Fitting a nanobody to an acidic patch on a Nocardia acyl carrier protein

This site on the acyl carrier protein from Nocardia posed a problem of mixed chemistry: aspartates and glutamates lay among leucines and valines, spread over helices and loops. Carboxylates are comfortable in water, so a binder that covers them has to repay the cost of displacing it. All structures and outcomes here were computational predictions, and none came from an assay.

The target sequence was: MMREDVTVLDKAREILILVLDVNDAEVGSHSSFRDDLKMDSLEKIEFIARAERSFGRTLDLYQVAEADTLAELVPLLRDAR

The starting nanobody was: QVQLVESGGGLVQPRGSLRLSCAASGFTSSIKRVSWYRQAPGKEREMVSTIRIKSGTANYSDSVKGRFTISRDNAKNTVYLHMNSLKPEDTAVYYCNALLSDSSPWGQGTQVTVSS

Folding the sequences together gives this model.
């Protein structure tokens, strides 16, 4: 994992923990947002909005909406610059 | 083993306000999230607002954002939906739903009617 990926992962993880109110230990890079963390549709919209503000750019919302793990999200957030 | 009881519904005029309550009993410390849904006659049940119990992080549908506020009182094991600037299209039965690890119990609902 590249250094940029670690930074993106950490920021995305912090946002996820805030939105879902989960413990640090519950969030692995392959944890399913829907099935493991029980993210609902309103929480997903909020997560995407916070990610756009944190990374300072417009995300590809179609691709981001299909991602269900941090591992799937990190390349999308990195490449969205 | 969690029971939810909604209250506070009623008849109100347009632009009026109501506060709904969702009182929880049983193993309430296991509740992770409480959500308000509503169902108008002839329509599908829709999510209105949600709150994560530990952090208090709240989310709203576009149809109610800016008019409704969800809040919690953990000492009373109660979640509130403060409804302001009510419109006839807000008329529905309002249900609360709780997320637990193994279940998602529902309350029986409370009727809100906004006269036209």

With residues numbered sequentially rather than by an antibody scheme, binder Arg33 in CDR1 formed salt bridges with target Asp40 and Glu43. In CDR2, Arg52 also paired with target Glu43, while the backbones of Lys54 and Ser55 hydrogen-bonded to target Asp21. Binder Met47, Thr50 and Asn59 gathered around target Leu42, and Leu99 in CDR3 rested against target Lys38. Each step made substitutions in the best design so far.

In step 1, adding Ser55→Arg to the binder was predicted to make binding tighter. The arginine kept serine's backbone hydrogen bond to target Asp21, lay against that residue and formed a salt bridge with it. Binder Arg52 also gained a hydrogen bond to the backbone of target Lys38. Pairing a cation with the carboxylate probably explained the gain, and Arg55 was carried forward.

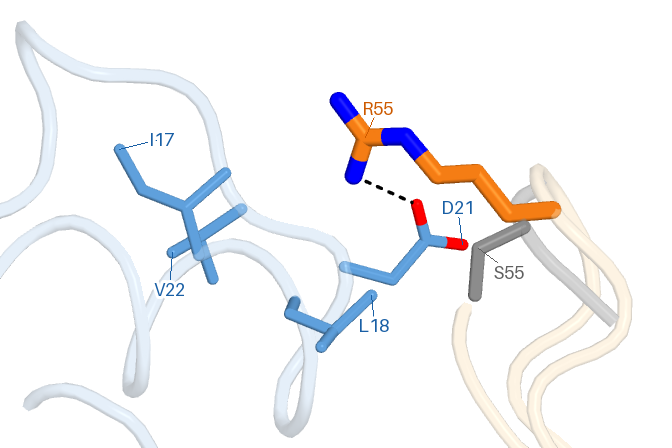
Ser55→Arg is shown with the old side chain gray, the new one orange, and target Ile17, Leu18, Asp21 and Val22 blue. These views use one predicted model apiece and draw its polar contacts as dashes; the discussion ignores those that don't recur across predictions.

In step 2, Ser35→Thr/Thr50→Ile made predicted binding far weaker. Ser35 in CDR1 had only grazed target Asp40, and Thr50 had sat against target Leu42. Isoleucine might seem a natural partner for leucine, but no reliable complex emerged to show which substitution was responsible, and both were dropped.

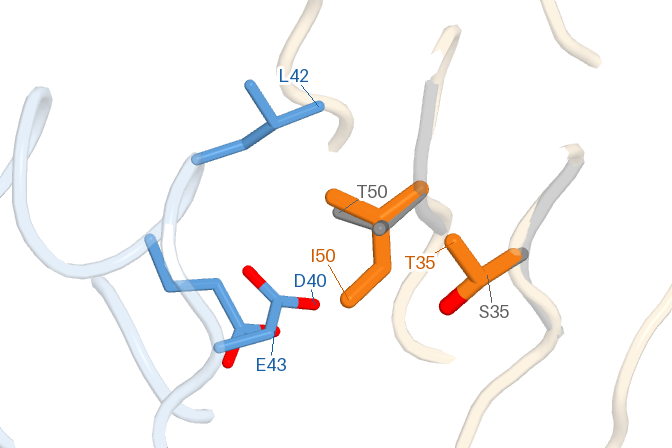
Ser35→Thr/Thr50→Ile is shown with target Asp40, Leu42 and Glu43.

In step 3, the binder with Arg33→Asn/Ser35→Ile was predicted to fall far short of the best design so far. It could not be placed with confidence. Asparagine is neutral and short, so it presumably could not replace Arg33's salt bridges to target Asp40 and Glu43, although the bulkier Ile35 may also have mattered.

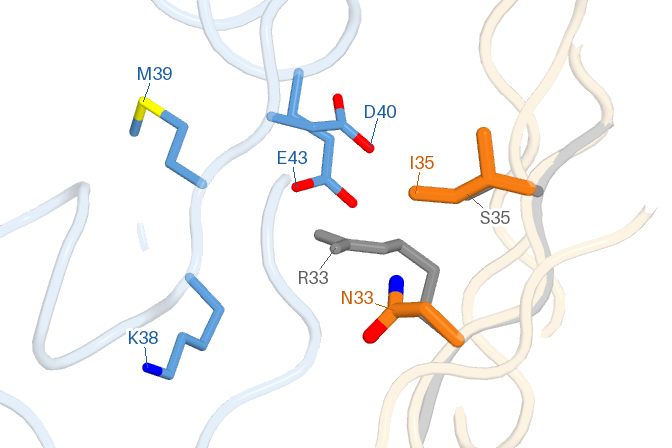
Arg33→Asn/Ser35→Ile appears beside target Lys38, Asp40 and Glu43.

For the Ser35→Ala/Arg52→Ser variant in step 4, computed binding strength shrank sharply. Besides its salt bridge, Arg52 had hydrogen-bonded to the backbones of target Leu20 and Lys38. The new contacts were uncertain, but serine was unlikely to span those partners. The effect of Ala35 could not be separated.

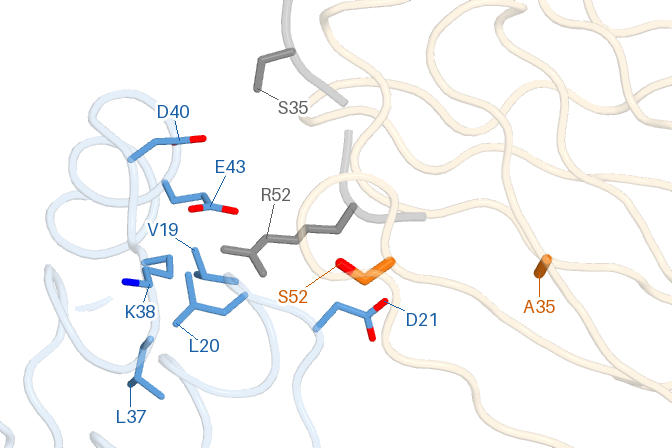
Ser35→Ala/Arg52→Ser is drawn with target Leu20, Lys38, Asp40 and Glu43.

What Arg33→Thr/Thr57→Gly did to modelled binding in step 5 was weaken it greatly. The arginine facing target Asp40 and Glu43 was again gone, and no dependable arrangement was found. Thr57 had only brushed target Leu18 and Val19, but glycine could also have loosened CDR2.

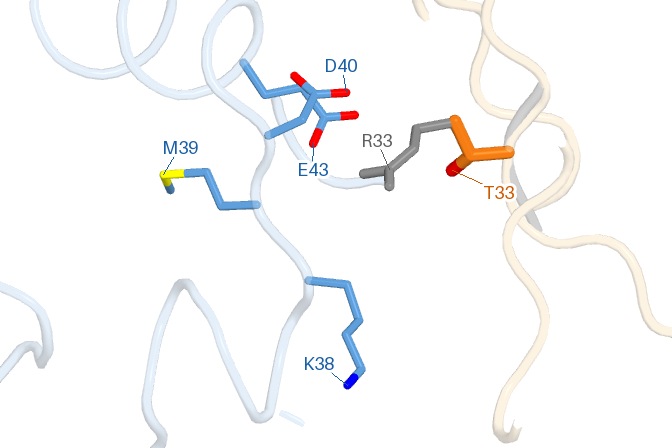
Arg33→Thr is shown near target Lys38, Asp40 and Glu43.

In step 6, the calculations indicated that Arg55→Ser/Leu99→Tyr strongly disfavored complex formation. The reversion removed the charge paired with target Asp21, and the variant had no trustworthy placement. It differed from the starting nanobody only by Tyr99, which suggested that the ring fitted poorly where leucine had met target Lys38.

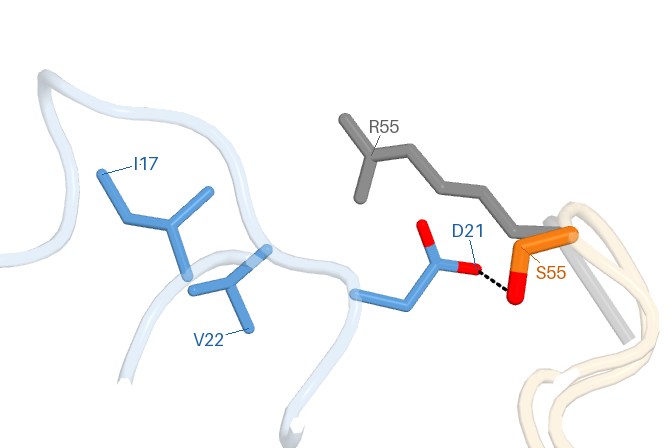
Arg55→Ser appears with target Ile17, Asp21 and Val22.

Adding Arg55→Phe in step 7 was expected to make binding much weaker. No convincing complex remained. Losing the salt bridge to target Asp21 could hardly be the whole reason, because the original serine had lacked it too. More likely, a bulky nonpolar ring was a poor neighbor for a carboxylate that needed water or a polar partner.

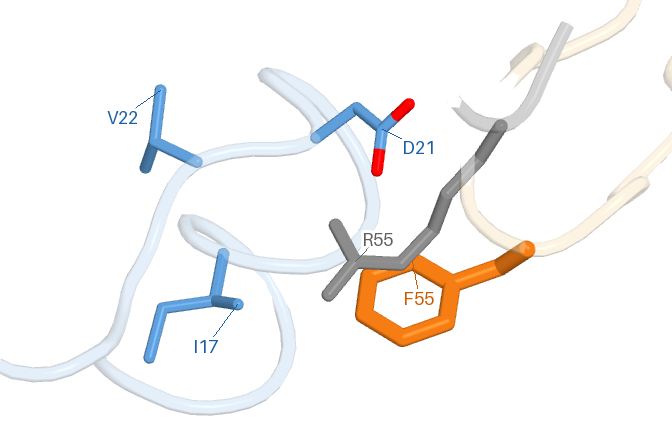
Arg55→Phe is drawn beside target Ile17, Asp21 and Val22.

In step 8, Ser35→Leu/Asn59→Gln made computed binding far weaker. Asn59 in CDR2 had lain against target Leu42 and Glu46, with binder Ser35 near target Asp40. Both side chains grew, so crowding was plausible, but there was no reliable structure to confirm it.

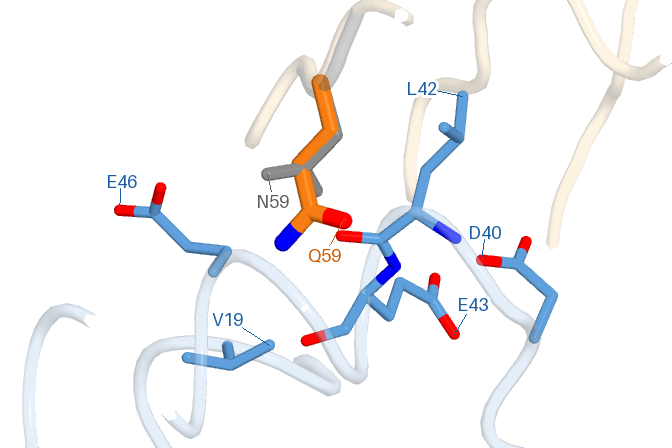
Asn59→Gln is shown with target Leu42, Glu43 and Glu46.

In step 9, the binder with Ser35→Gly/Leu99→Val was predicted to underperform the best design so far by a wide margin. Here both side chains shrank, and the geometry was again unresolved. Valine may have fallen short of target Lys38, or glycine may have destabilized the nanobody around position 35.

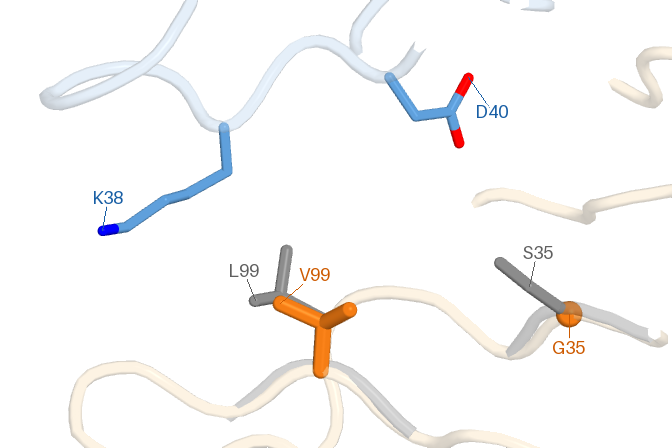
Ser35→Gly/Leu99→Val appears with target Lys38 and Asp40.

For the Lys54→Tyr/Asn59→Pro variant in step 10, predicted binding strength fell steeply. Lys54 had hydrogen-bonded to target Asp21 and Asn23, and no replacement contacts could be assigned. Proline, which lacks a backbone NH, might have distorted the segment facing target Leu42, though the tyrosine could equally have contributed.

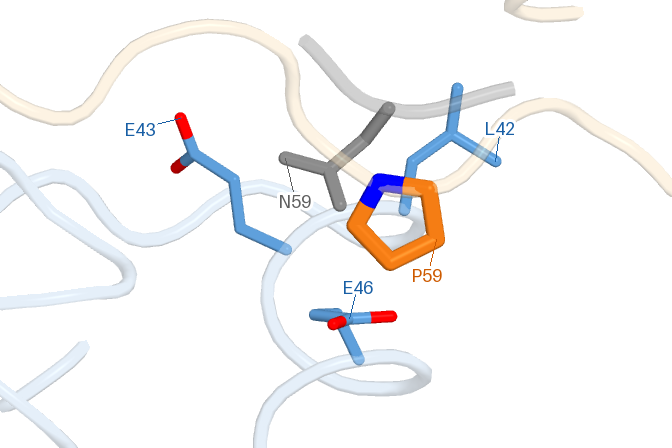
Asn59→Pro is drawn near target Leu42, Glu43 and Glu46.

What Arg55→Lys/Gly56→His did to predicted binding in step 11 was weaken it. Lysine kept the backbone hydrogen bond and the packing at target Asp21 but lost the salt bridge. His56, like the glycine, hardly reached that aspartate. A new contact between binder Thr57 and target Val19 apparently did not compensate, and the step 1 design stayed ahead.

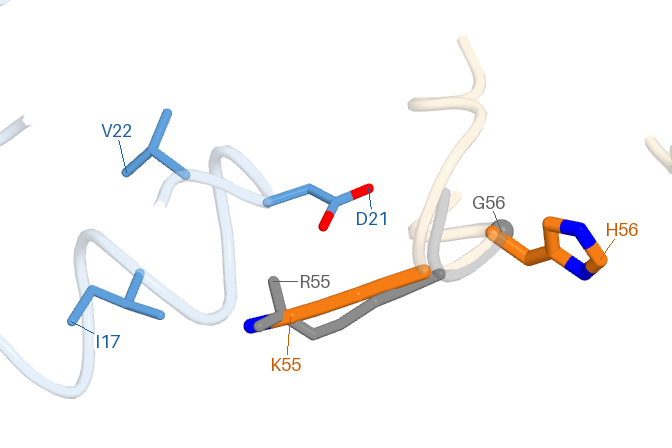
Arg55→Lys/Gly56→His is shown with target Ile17, Asp21 and Val22.

In step 12, the calculations indicated that Arg52→Tyr/Arg55→Gln heavily disfavored complex formation. The arginines had paired with target Glu43 and Asp21, respectively, and both replacements were neutral. With no credible bound structure, lost charge pairing was a reasonable inference.

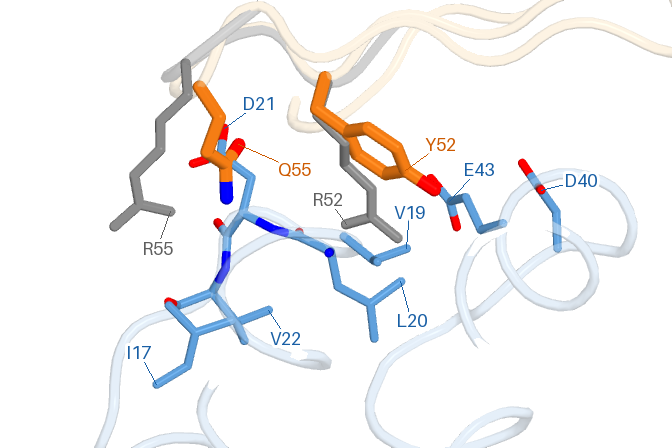
Arg52→Tyr/Arg55→Gln appears beside target Leu20, Asp21 and Glu43.

Adding Thr50→Val/Arg52→Glu in step 13 was predicted to make binding far weaker. The variant found no well-defined position on the target. Glutamate would probably have been repelled by target Glu43, while valine removed a hydroxyl near target Leu42, with unknown effect.

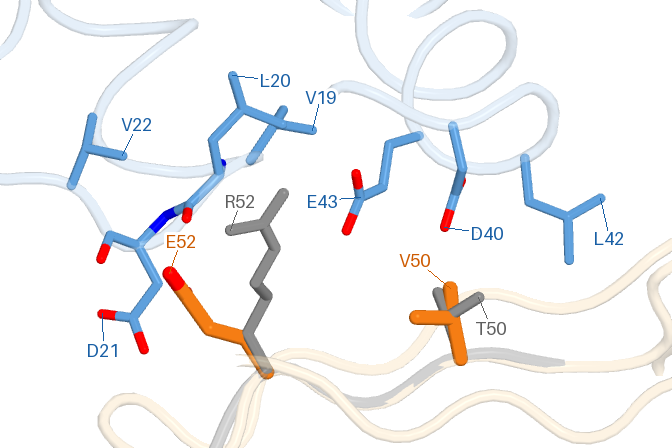
Thr50→Val/Arg52→Glu is drawn with target Asp21, Asp40, Leu42 and Glu43.

In step 14, Arg52→Asn/Arg55→Gln made modelled binding much weaker. The interface could not be described reliably. These amides could still donate hydrogen bonds, so the result suggested that polarity alone did not replace the arginines' charge and reach toward target Glu43 and Asp21.

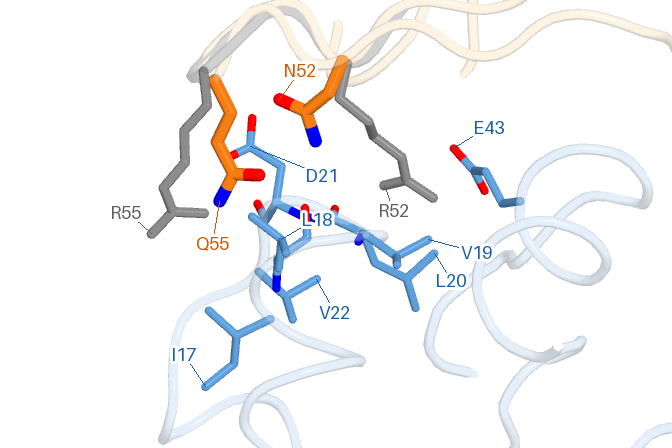
Arg52→Asn/Arg55→Gln is shown near target Leu20, Asp21 and Glu43.

In step 15, the binder with Thr50→Asn/Arg55→Lys was predicted to outbind the best design so far. Position 50 traded its contact with target Leu42 for a hydrogen bond to target Asp40, a good match for an amide donor. Lys55 again held target Asp21 without a salt bridge. The new hydrogen bond may have outweighed that loss, but neither substitution was tested alone. Both were carried forward.

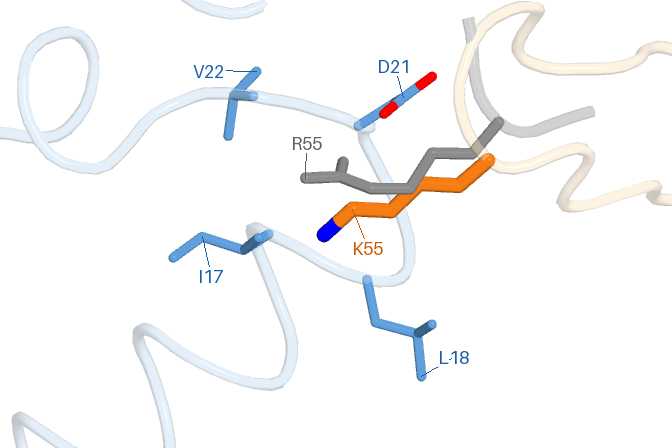
Arg55→Lys appears with target Ile17, Leu18, Asp21 and Val22.

For the Lys55→Glu/Leu99→Ile variant in step 16, expected binding strength dropped a long way. No secure placement survived. Glutamate put a negative charge where lysine had lain against target Asp21, making repulsion likely, and isoleucine's branching might also have altered the fit against target Lys38.

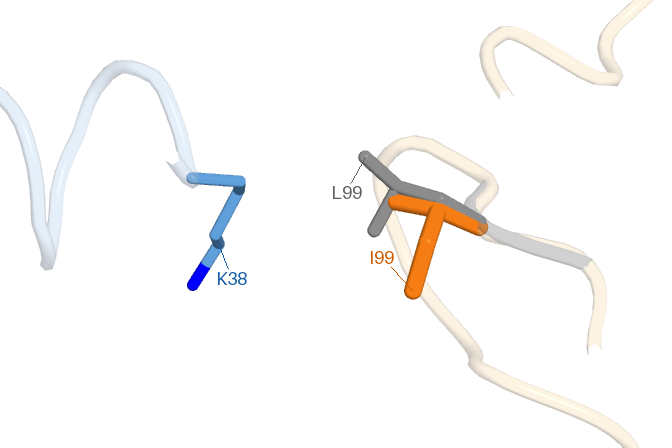
Leu99→Ile is drawn beside target Lys38.

In step 17, the calculations indicated that Ile53→Ser/Lys54→Pro favored complex formation. Position 53 only skimmed target Asp21 before and after. Pro54 gave up lysine's hydrogen bonds to target Asp21 and Asn23, while binder Gly56 gained a backbone hydrogen bond to that aspartate. This exchange did not clearly explain the improvement. Proline may have stiffened CDR2 in a useful shape, or serine may have suited the polar surroundings. Both were kept.

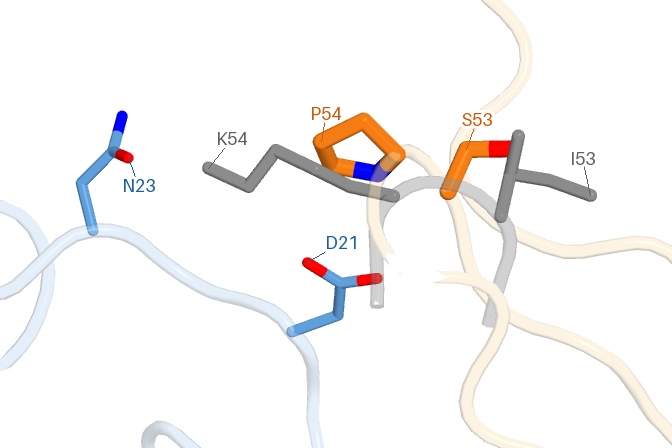
Ile53→Ser/Lys54→Pro is shown with target Asp21 and Asn23.

The best design overall carried Thr50→Asn/Ile53→Ser/Lys54→Pro/Ser55→Lys. It was predicted to bind far better than the starting nanobody, although confidence in its interface was only moderate.

Its sequence was: QVQLVESGGGLVQPRGSLRLSCAASGFTSSIKRVSWYRQAPGKEREMVSNIRSPKGTANYSDSVKGRFTISRDNAKNTVYLHMNSLKPEDTAVYYCNALLSDSSPWGQGTQVTVSS

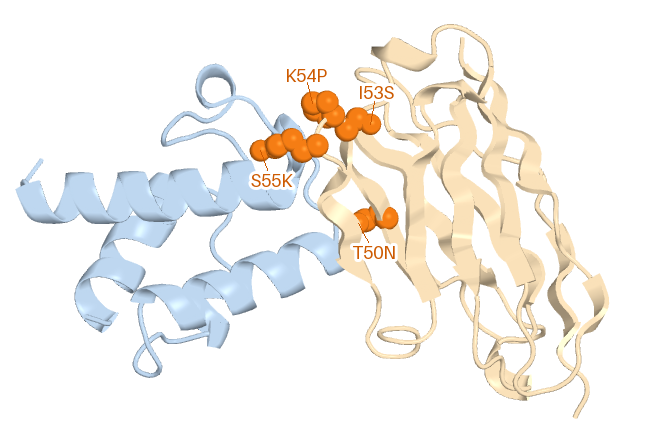
The whole complex is shown with the target pale blue, the binder pale orange and the side chains that differ from the start as orange spheres.

For this target, the predictions favored long, positive side chains at binder positions 33 and 52, where arginines reached the acidic patch of target Asp40 and Glu43 as well as nearby backbone. Around them, the favored design had a hydrogen-bonding Asn50 facing target Asp40, Met47 and Asn59 against target Leu42, and Leu99 against target Lys38. Binder Thr57 bonded to the backbone of target Leu18 and lay against target Val19. Target Asp21 was best served by the binder's backbone at 55 and 56, with lysine or arginine at 55 and the Ser53/Pro54 pair just before it.

The predictions argued against replacing Arg33 or Arg52, putting acidic side chains opposite the target's carboxylates, or placing phenylalanine at 55. Every variant that altered binder Ser35, Asn59 or Leu99 also fared much worse. Apart from Phe55, these warnings all came from paired substitutions, so they gave grounds for caution without establishing each residue's individual role.